# Side-chain replacements in a 68-residue minibinder against a glutathione-specific gamma-glutamylcyclotransferase

The target was a glutathione-specific gamma-glutamylcyclotransferase from Alphaproteobacteria, an enzyme that breaks down glutathione. The chosen site posed a mixed chemical problem. It was crowded with arginines, which call for acidic partners, yet it also held a glycine-rich strand offering little but backbone and flat surface, and small patches of proline and valine that offer no charge at all. A binder had to satisfy all three at once.

Both the structures and the verdicts on binding given here were computed by structure prediction; none was measured.

Target sequence: MMSLHPCASGHFWVFGYGSLIWNPGFEPVEVRPGRLNGYHRRFCIYSTQYRGTDERPGLVLGLDRGGSCKGLALRIPIEQLEPVKAALWEREMLNNEYHPRILPVRTAEGPVPCLAFVVDRRHRFYSGRLAVAETAAIIAAAHGDRGPCIEYLDNTVRHLDELGLRDPSLTRLRDQVQRLLPPCPPPL

Starting design, the first parent: MKTKEEKYKEERDKLIDSVEKKLDPEARKAFREVLKEMLAGWDPGMPDFADNFEEFFEDFLAEWRRRQ

Modelled complex:
Amino acid sequence: MMSLHPCASGHFWVFGYGSLIWNPGFEPVEVRPGRLNGYHRRFCIYSTQYRGTDERPGLVLGLDRGGSCKGLALRIPIEQLEPVKAALWEREMLNNEYHPRILPVRTAEGPVPCLAFVVDRRHRFYSGRLAVAETAAIIAAAHGDRGPCIEYLDNTVRHLDELGLRDPSLTRLRDQVQRLLPPCPPPL
Amino acid sequence: MKTKEEKYKEERDKLIDSVEKKLDPEARKAFREVLKEMLAGWDPGMPDFADNFEEFFEDFLAEWRRRQ
């Protein structure tokens, strides 16, 4: 369930679409830009601890059904398989908001089967349909143990842009969130 | 009277038609194969289709042109 069996080359691939892109928590031996068809990246999972509270939840990324998503295929040597799987499970399966899936990620060198964590649309933390303005308002107002929810959005957009994986819907979302904030305080 | 879902589906179909008309037959056939994967499971009530589709289509075109 964590993976297809290790391929004949002794490798295991993980698809990064969010924080795995900029904070994977392990060292992949190869990174390929890739595209997953059939899913899109969206702020659709309520955060009630790290990027929000129970009273004022934030939103974090999920991989939602339908569409297409550019991200990174991260290759892991078989020697690191068990510790990386354990870390990913602990990190991604805390509230069971996601389902692990093995999905084909298209790369310039052909499709590779990747472990991907997709949203569970039945989970109570799944936001359902939100307009961009509603999503922006939630992000603008939320703060949790890891800081403001907008910081998470900013980190994600910045890293996607730097890697040539620009996501126009997230860029528009970030722009809308910024319009809801007071002017930036002067630097000290 | 059309529901929100029916309106989004119509906008989606119109957008897809507008770009398919611009493709020669070989490109259109290749595009339709990946489009099936892209559309599978898309909730027609989701408002984000246009941005996602336009990025997807631009990437398809760049790859297609590189292979010509």

The binder met the site with its second and third helices and the loop between them. Each mutant below was compared with the parent, meaning the best design up to that point.

## M38L and P47M

Under M38L and P47M, the interface with the target was predicted to become weaker, so the parent stayed as it was. Met38, on helix 2, had rested on the target's Gly67 and shared a backbone-backbone hydrogen bond with it. Leu38 kept both contacts and added Asn37. In the loop, Pro47 had made little contact, whereas Met47 lay over His40, Gly66 and Gly67. The binder's Trp42 meanwhile lost His40 and Gly67, perhaps because the larger Met47 crowded it.

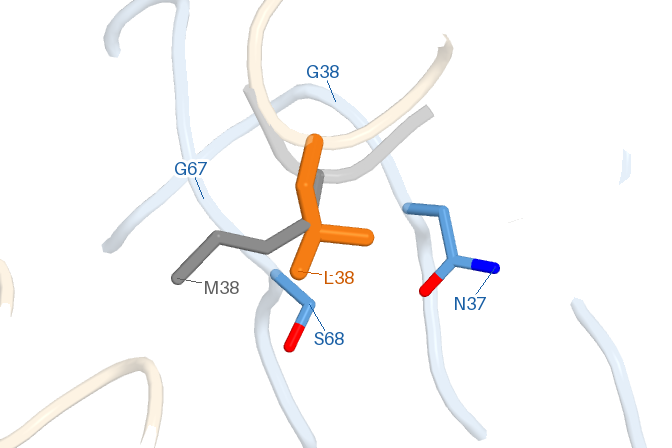
Close-up of M38L, with the old side chain gray, the new one orange and the target's Asn37, Gly38, Gly67 and Ser68 blue. The close-ups each come from a single predicted structure, whose polar contacts are dashed; only those that persist from model to model count as bonds in the text.

## D43E and N52T

The D43E, N52T mutant's predicted binding fell far short of the parent's, and neither replacement was kept. Loop residue Asp43 had formed a salt bridge with the target's Arg129; the longer Glu43 paired with Arg121 instead. On helix 3, the Asn52 side chain had hydrogen-bonded to the backbone of Ser68, and Thr52 made no lasting contact. Losing that polar contact probably hurt, but the two changes were not separated.

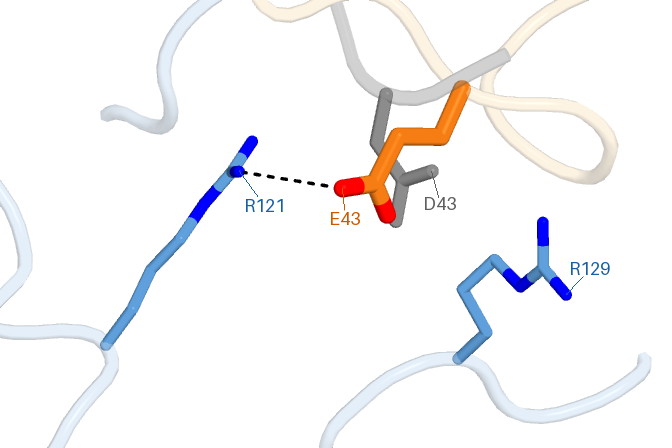
Close-up of D43E, with the target's Arg121 and Arg129.

## M38I and D59K

Following M38I and D59K, the target was predicted to be bound far worse than by the parent, which was retained. The model gave no reliable placement for the mutant, so its new contacts are unknown. In the parent, Met38 covered Gly67, while Asp59 on helix 3 formed salt bridges with the target's Arg35 and Lys70. Lys59 would have set a positive charge against those two, a likely source of repulsion. The part played by Ile38 could not be told apart.

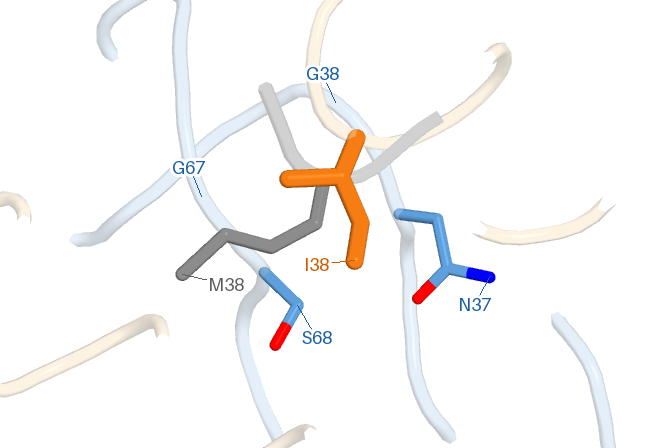
Close-up of M38I, with the target's Asn37, Gly38, Gly67 and Ser68.

## G45Y, D51I and D59L

When G45Y, D51I and D59L were introduced into the parent, predicted binding declined steeply, and the parent was unchanged. Again no trustworthy arrangement emerged. Gly45 had only brushed Arg129 from the loop. Asp51, at the start of helix 3, had touched Pro168 and Ser169 and paired with Arg172, and Asp59 had paired with Arg35 and Lys70. The mutant gave up two acids facing basic residues, which may have contributed, though no single replacement can be blamed.

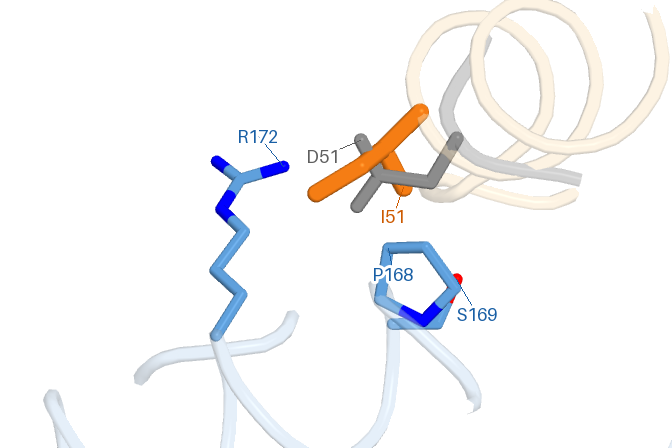
Close-up of D51I, with the target's Pro168, Ser169 and Arg172.

## G45K and D59I

The interface with the target after G45K and D59I was, by prediction, much less stable, and the parent carried on. The mutant's placement was too uncertain to read contacts from. Ile59 could not have replaced the salt bridges of Asp59 with Arg35 and Lys70, and Lys45 would have brought positive charge towards Arg129. Unfavorable electrostatics are thus a reasonable inference, without showing which position mattered more.

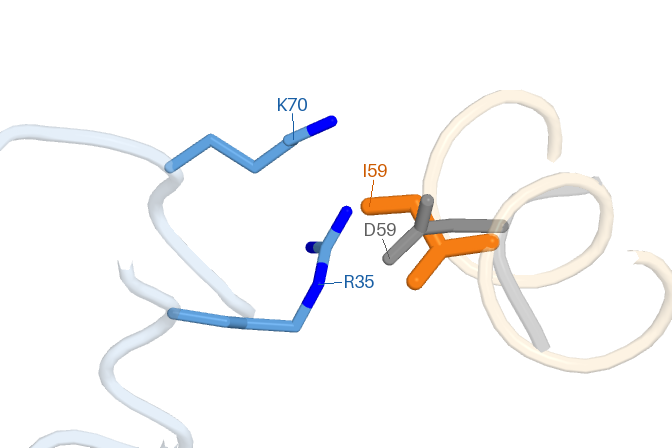
Close-up of D59I laid onto the earlier design's pose, with the target's Arg35 and Lys70.

## G41W, W42H and E55I

Once G41W, W42H and E55I were adopted, the binder was predicted to hold the target far more loosely, and the parent remained in place. No dependable pose was available. Gly41 had sat lightly near Arg65, Gly66 and Arg121, and its neighbor Trp42 had spread over His40, Gly66 and Gly67. On helix 3, Glu55 had paired with Arg35 while touching Lys70 and Pro168. The bulk of Trp41 may not have fitted where glycine had been, but the three changes were never tested apart.

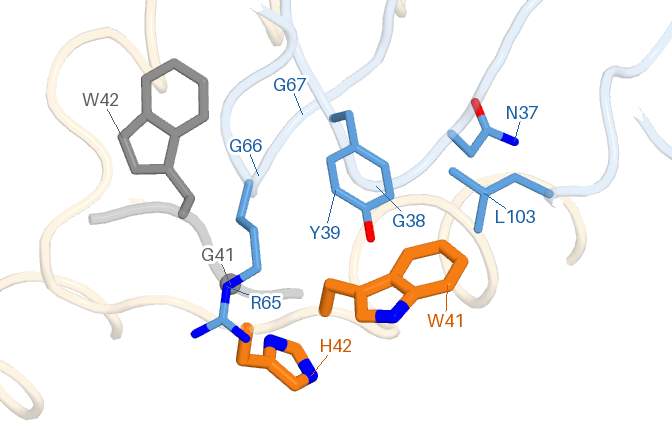
Close-up of G41W and W42H, with the target's Asn37, Gly38, Tyr39, Arg65, Gly66, Gly67 and Leu103.

## M38F, E55S and R67K

Under M38F, E55S and R67K, the interface with the target was predicted to become stronger, and this mutant became the new parent. Phe38 kept the backbone-backbone hydrogen bond with Gly67 and covered Ser68 as well as Gly67. Ser55 exchanged the salt bridge of Glu55 for hydrogen bonds to Arg35, one of them from its backbone. Residue 67, near the end of helix 3, touched nothing steadily before or after. Elsewhere, Pro47 reached Val132 and Glu63 paired with Arg106. The broader aromatic surface at 38 plausibly helped, though the gain belongs to the set.

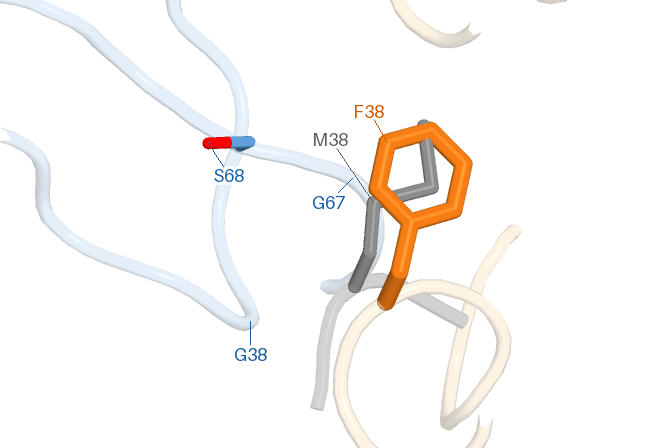
Close-up of M38F, with the target's Gly38, Gly67 and Ser68.

## D48S and D51L

The D48S, D51L mutant was predicted to bind better than the parent, and it took over as parent. In the loop, Asp48 had rested on Ser169; Ser48 made only slight contact there. Asp51 had touched Pro168 and paired with Arg172, whereas Leu51 gave up that salt bridge and lay against Pro168 and Ser169. A nonpolar side chain probably suited the proline better than an acid did, but the two replacements arrived together.

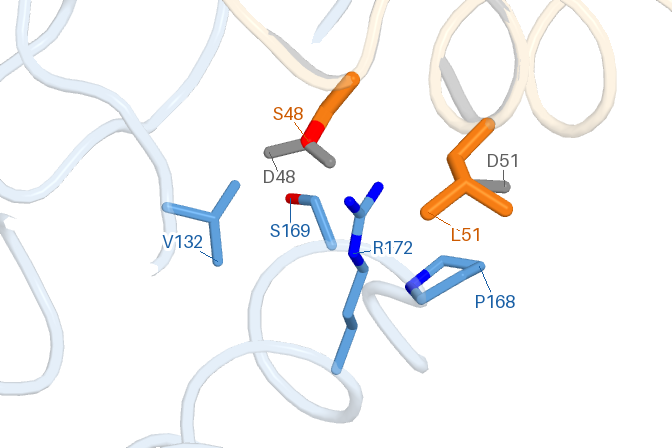
Close-up of D51L and D48S, with the target's Val132, Pro168, Ser169 and Arg172.

## F38I and E63D

Following F38I and E63D, the target was predicted to be bound far worse than by the parent, so Phe38 and Glu63 stayed. Ile38 still held the backbone of Gly67 and touched Asn37, Gly67 and Ser68. On helix 3, the shorter Asp63 lost the salt bridge of Glu63 with Arg106, although the binder's Glu37 picked up that arginine and Glu5 paired with Arg129. Pro47 also left Val132. Loss of the aromatic ring may have mattered, but these contacts do not account for so large a drop.

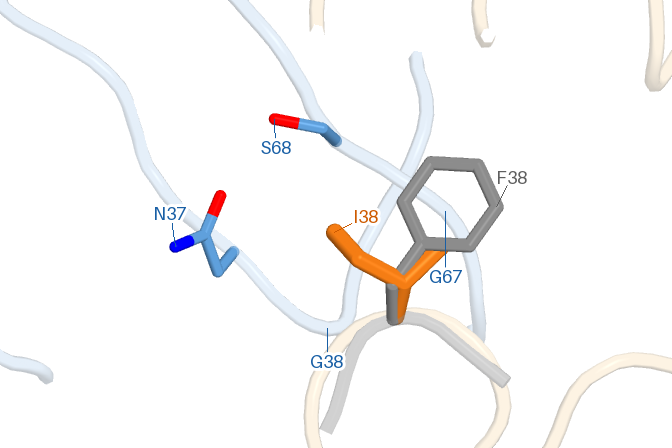
Close-up of F38I, with the target's Asn37, Gly38, Gly67 and Ser68.

## N52R and D59Y

When N52R and D59Y were introduced into the parent, predicted binding declined steeply, and both were dropped. The binder shifted on the target. Asn52 had hydrogen-bonded to the backbone of Ser68; Arg52 turned to His40, Ser169 and the backbone of Arg41. Tyr59 still lay on Arg35 and Lys70 but lacked the charge with which Asp59 had paired with them. Phe38 and Phe56 both lost Ser68. Adding a positive charge and removing a negative one probably suited this basic surface badly.

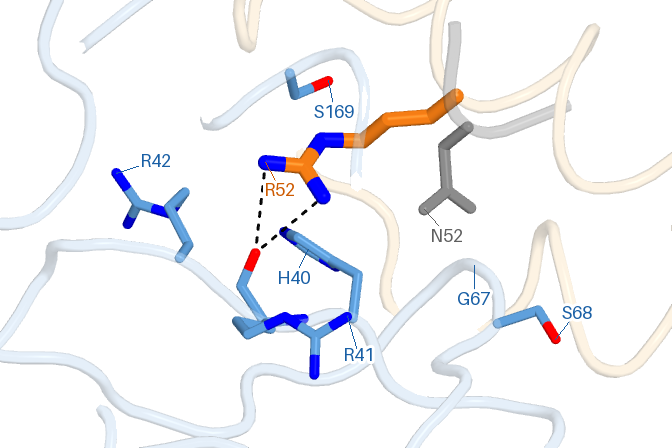
Close-up of N52R, with the target's His40, Arg41, Arg42, Gly67, Ser68 and Ser169.

## E37Y, S55P and E63D

The interface with the target after E37Y, S55P and E63D was, by prediction, less stable, and the parent was kept. On helix 2, Glu37 had lain against Asn37 of the target, which Tyr37 scarcely met. Ser55 had hydrogen-bonded to Arg35 through its backbone; Pro55 rested on Pro168 instead. Asp63 paired with both Arg35 and Arg106, so lost charge pairing at 63 cannot be the explanation here. The missing polar contact at 55 may have contributed, though the three changes remain entangled.

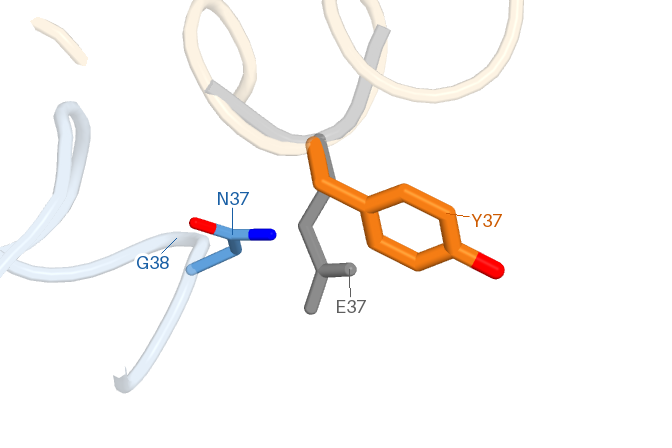
Close-up of E37Y, with the target's Asn37 and Gly38.

## D59S and E63Q

Once D59S and E63Q were adopted, the binder was predicted to hold the target about as before, and the parent was not replaced. Ser59 lost the salt bridges of Asp59 but stayed on Arg35 and hydrogen-bonded to it. Gln63 lost the pairing of Glu63 with Arg106, which the binder's Glu37 took up. That substitution of one acid for another may explain why so little changed overall.

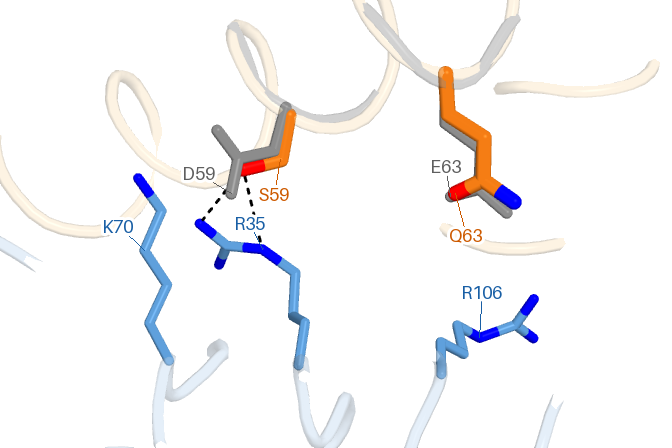
Close-up of D59S and E63Q, with the target's Arg35, Lys70 and Arg106.

## E37D and F56L

Under E37D and F56L, the interface with the target was predicted to become far weaker, and the parent stood. Asp37 still touched Asn37, and on helix 3 Leu56 still covered Ser68, as Phe56 had. The one recorded loss was Met46 moving off Arg129. Leucine is smaller than phenylalanine and not aromatic, but the contacts do not explain the size of the fall.

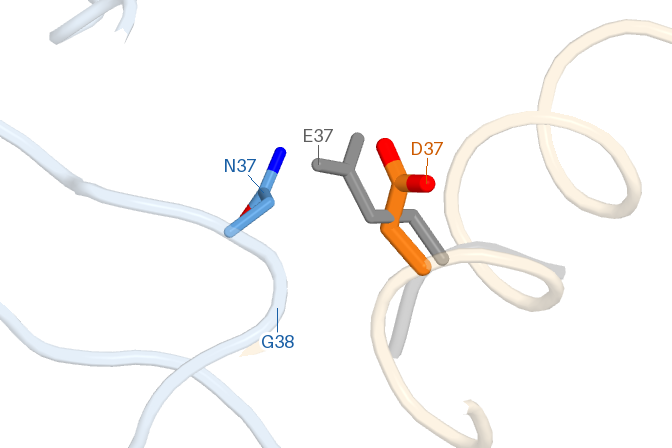
Close-up of E37D, with the target's Asn37 and Gly38.

## E37D, A40G and R66Q

The E37D, A40G, R66Q mutant's predicted binding fell far below the parent's, and it was set aside. Asp37 kept Asn37, and Gly40 kept the light contacts of Ala40 with Gly38, Arg65 and Gly66. Arg66, on helix 3, had only grazed Ala108, and Gln66 made no steady contact. Met46 lost Arg129 and Leu51 lost Ser169. These modest losses leave the large decline mostly unexplained.

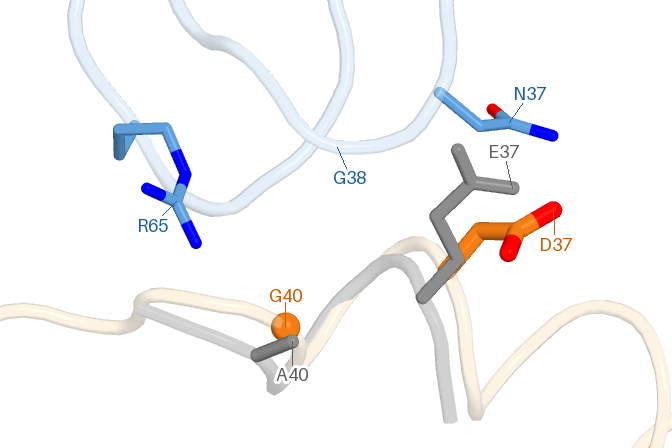
Close-up of E37D and A40G, with the target's Asn37, Gly38 and Arg65.

## V34E and S48D

Following V34E and S48D, the target was predicted to be bound better than by the parent, and the mutant became the parent. On helix 2, Val34 had barely met Asn37 and Arg106. Glu34 formed salt bridges with Arg35 and Arg106 and a hydrogen bond with Asn37. Asp48, restored in the loop, hydrogen-bonded to Ser169, while Leu51 lost its contact with that serine. An acid between two arginines is a likely source of the gain, although Asp48 may have shared in it.

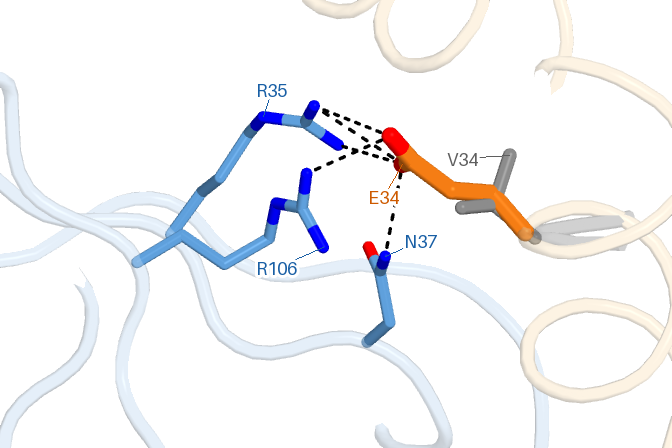
Close-up of V34E, with the target's Arg35, Asn37 and Arg106.

## D43Q and G45Q

When D43Q and G45Q were introduced into the parent, predicted binding declined steeply, and the parent held its place. The model did not settle on a credible placement. Gln43 is polar but uncharged, so it could not have kept the salt bridge of Asp43 with Arg129, a probable cost. Gln45 also put a larger side chain where glycine had been, and its share is unknown.

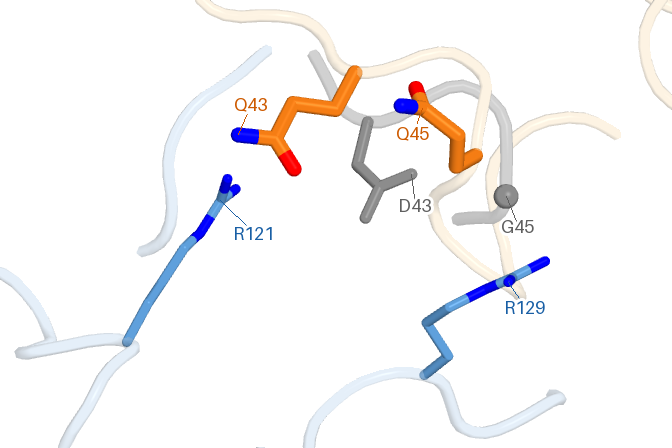
Close-up of G45Q and D43Q, with the target's Arg121 and Arg129.

## The final design

The best design overall was therefore the V34E, S48D mutant, predicted to bind far better than the starting design. It differed from the start by V34E, M38F, D51L, E55S and R67K; position 48 had returned to aspartate.

Final sequence: MKTKEEKYKEERDKLIDSVEKKLDPEARKAFREELKEFLAGWDPGMPDFALNFESFFEDFLAEWRRKQ

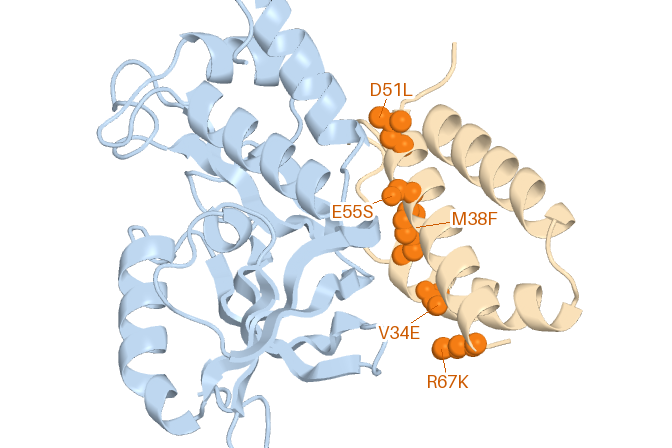
The whole final complex, with the target pale blue, the binder pale orange and the side chains that differ from the start shown as orange spheres.

## What this target wants from a binder

The predictions favored acids facing the arginines. Glu34 and Glu63 served Arg35 and Arg106, and Asp43 served Arg129; at 43, neither a longer acid nor a neutral amide did well, though each came with another change. Position 59 favored aspartate, with serine tolerated alongside E63Q, while lysine, tyrosine, leucine and isoleucine all appeared in much weaker mutants.

Over the glycine-rich strand, the predictions favored phenylalanine at 38 and never isoleucine, with Trp42 beside it and Asn52 reaching the backbone of Ser68. Near Pro168, leucine at 51 looked better than aspartate, despite a lost salt bridge. Serine at 55 belonged to an improved set; proline and isoleucine there did not.

The predictions advised against filling Gly41 or Gly45 with larger side chains, against adding positive charge at 52 or 59, and against shortening Glu37, although every one of those tests included other replacements. Position 48 remained open, since serine and aspartate each arrived with a gain.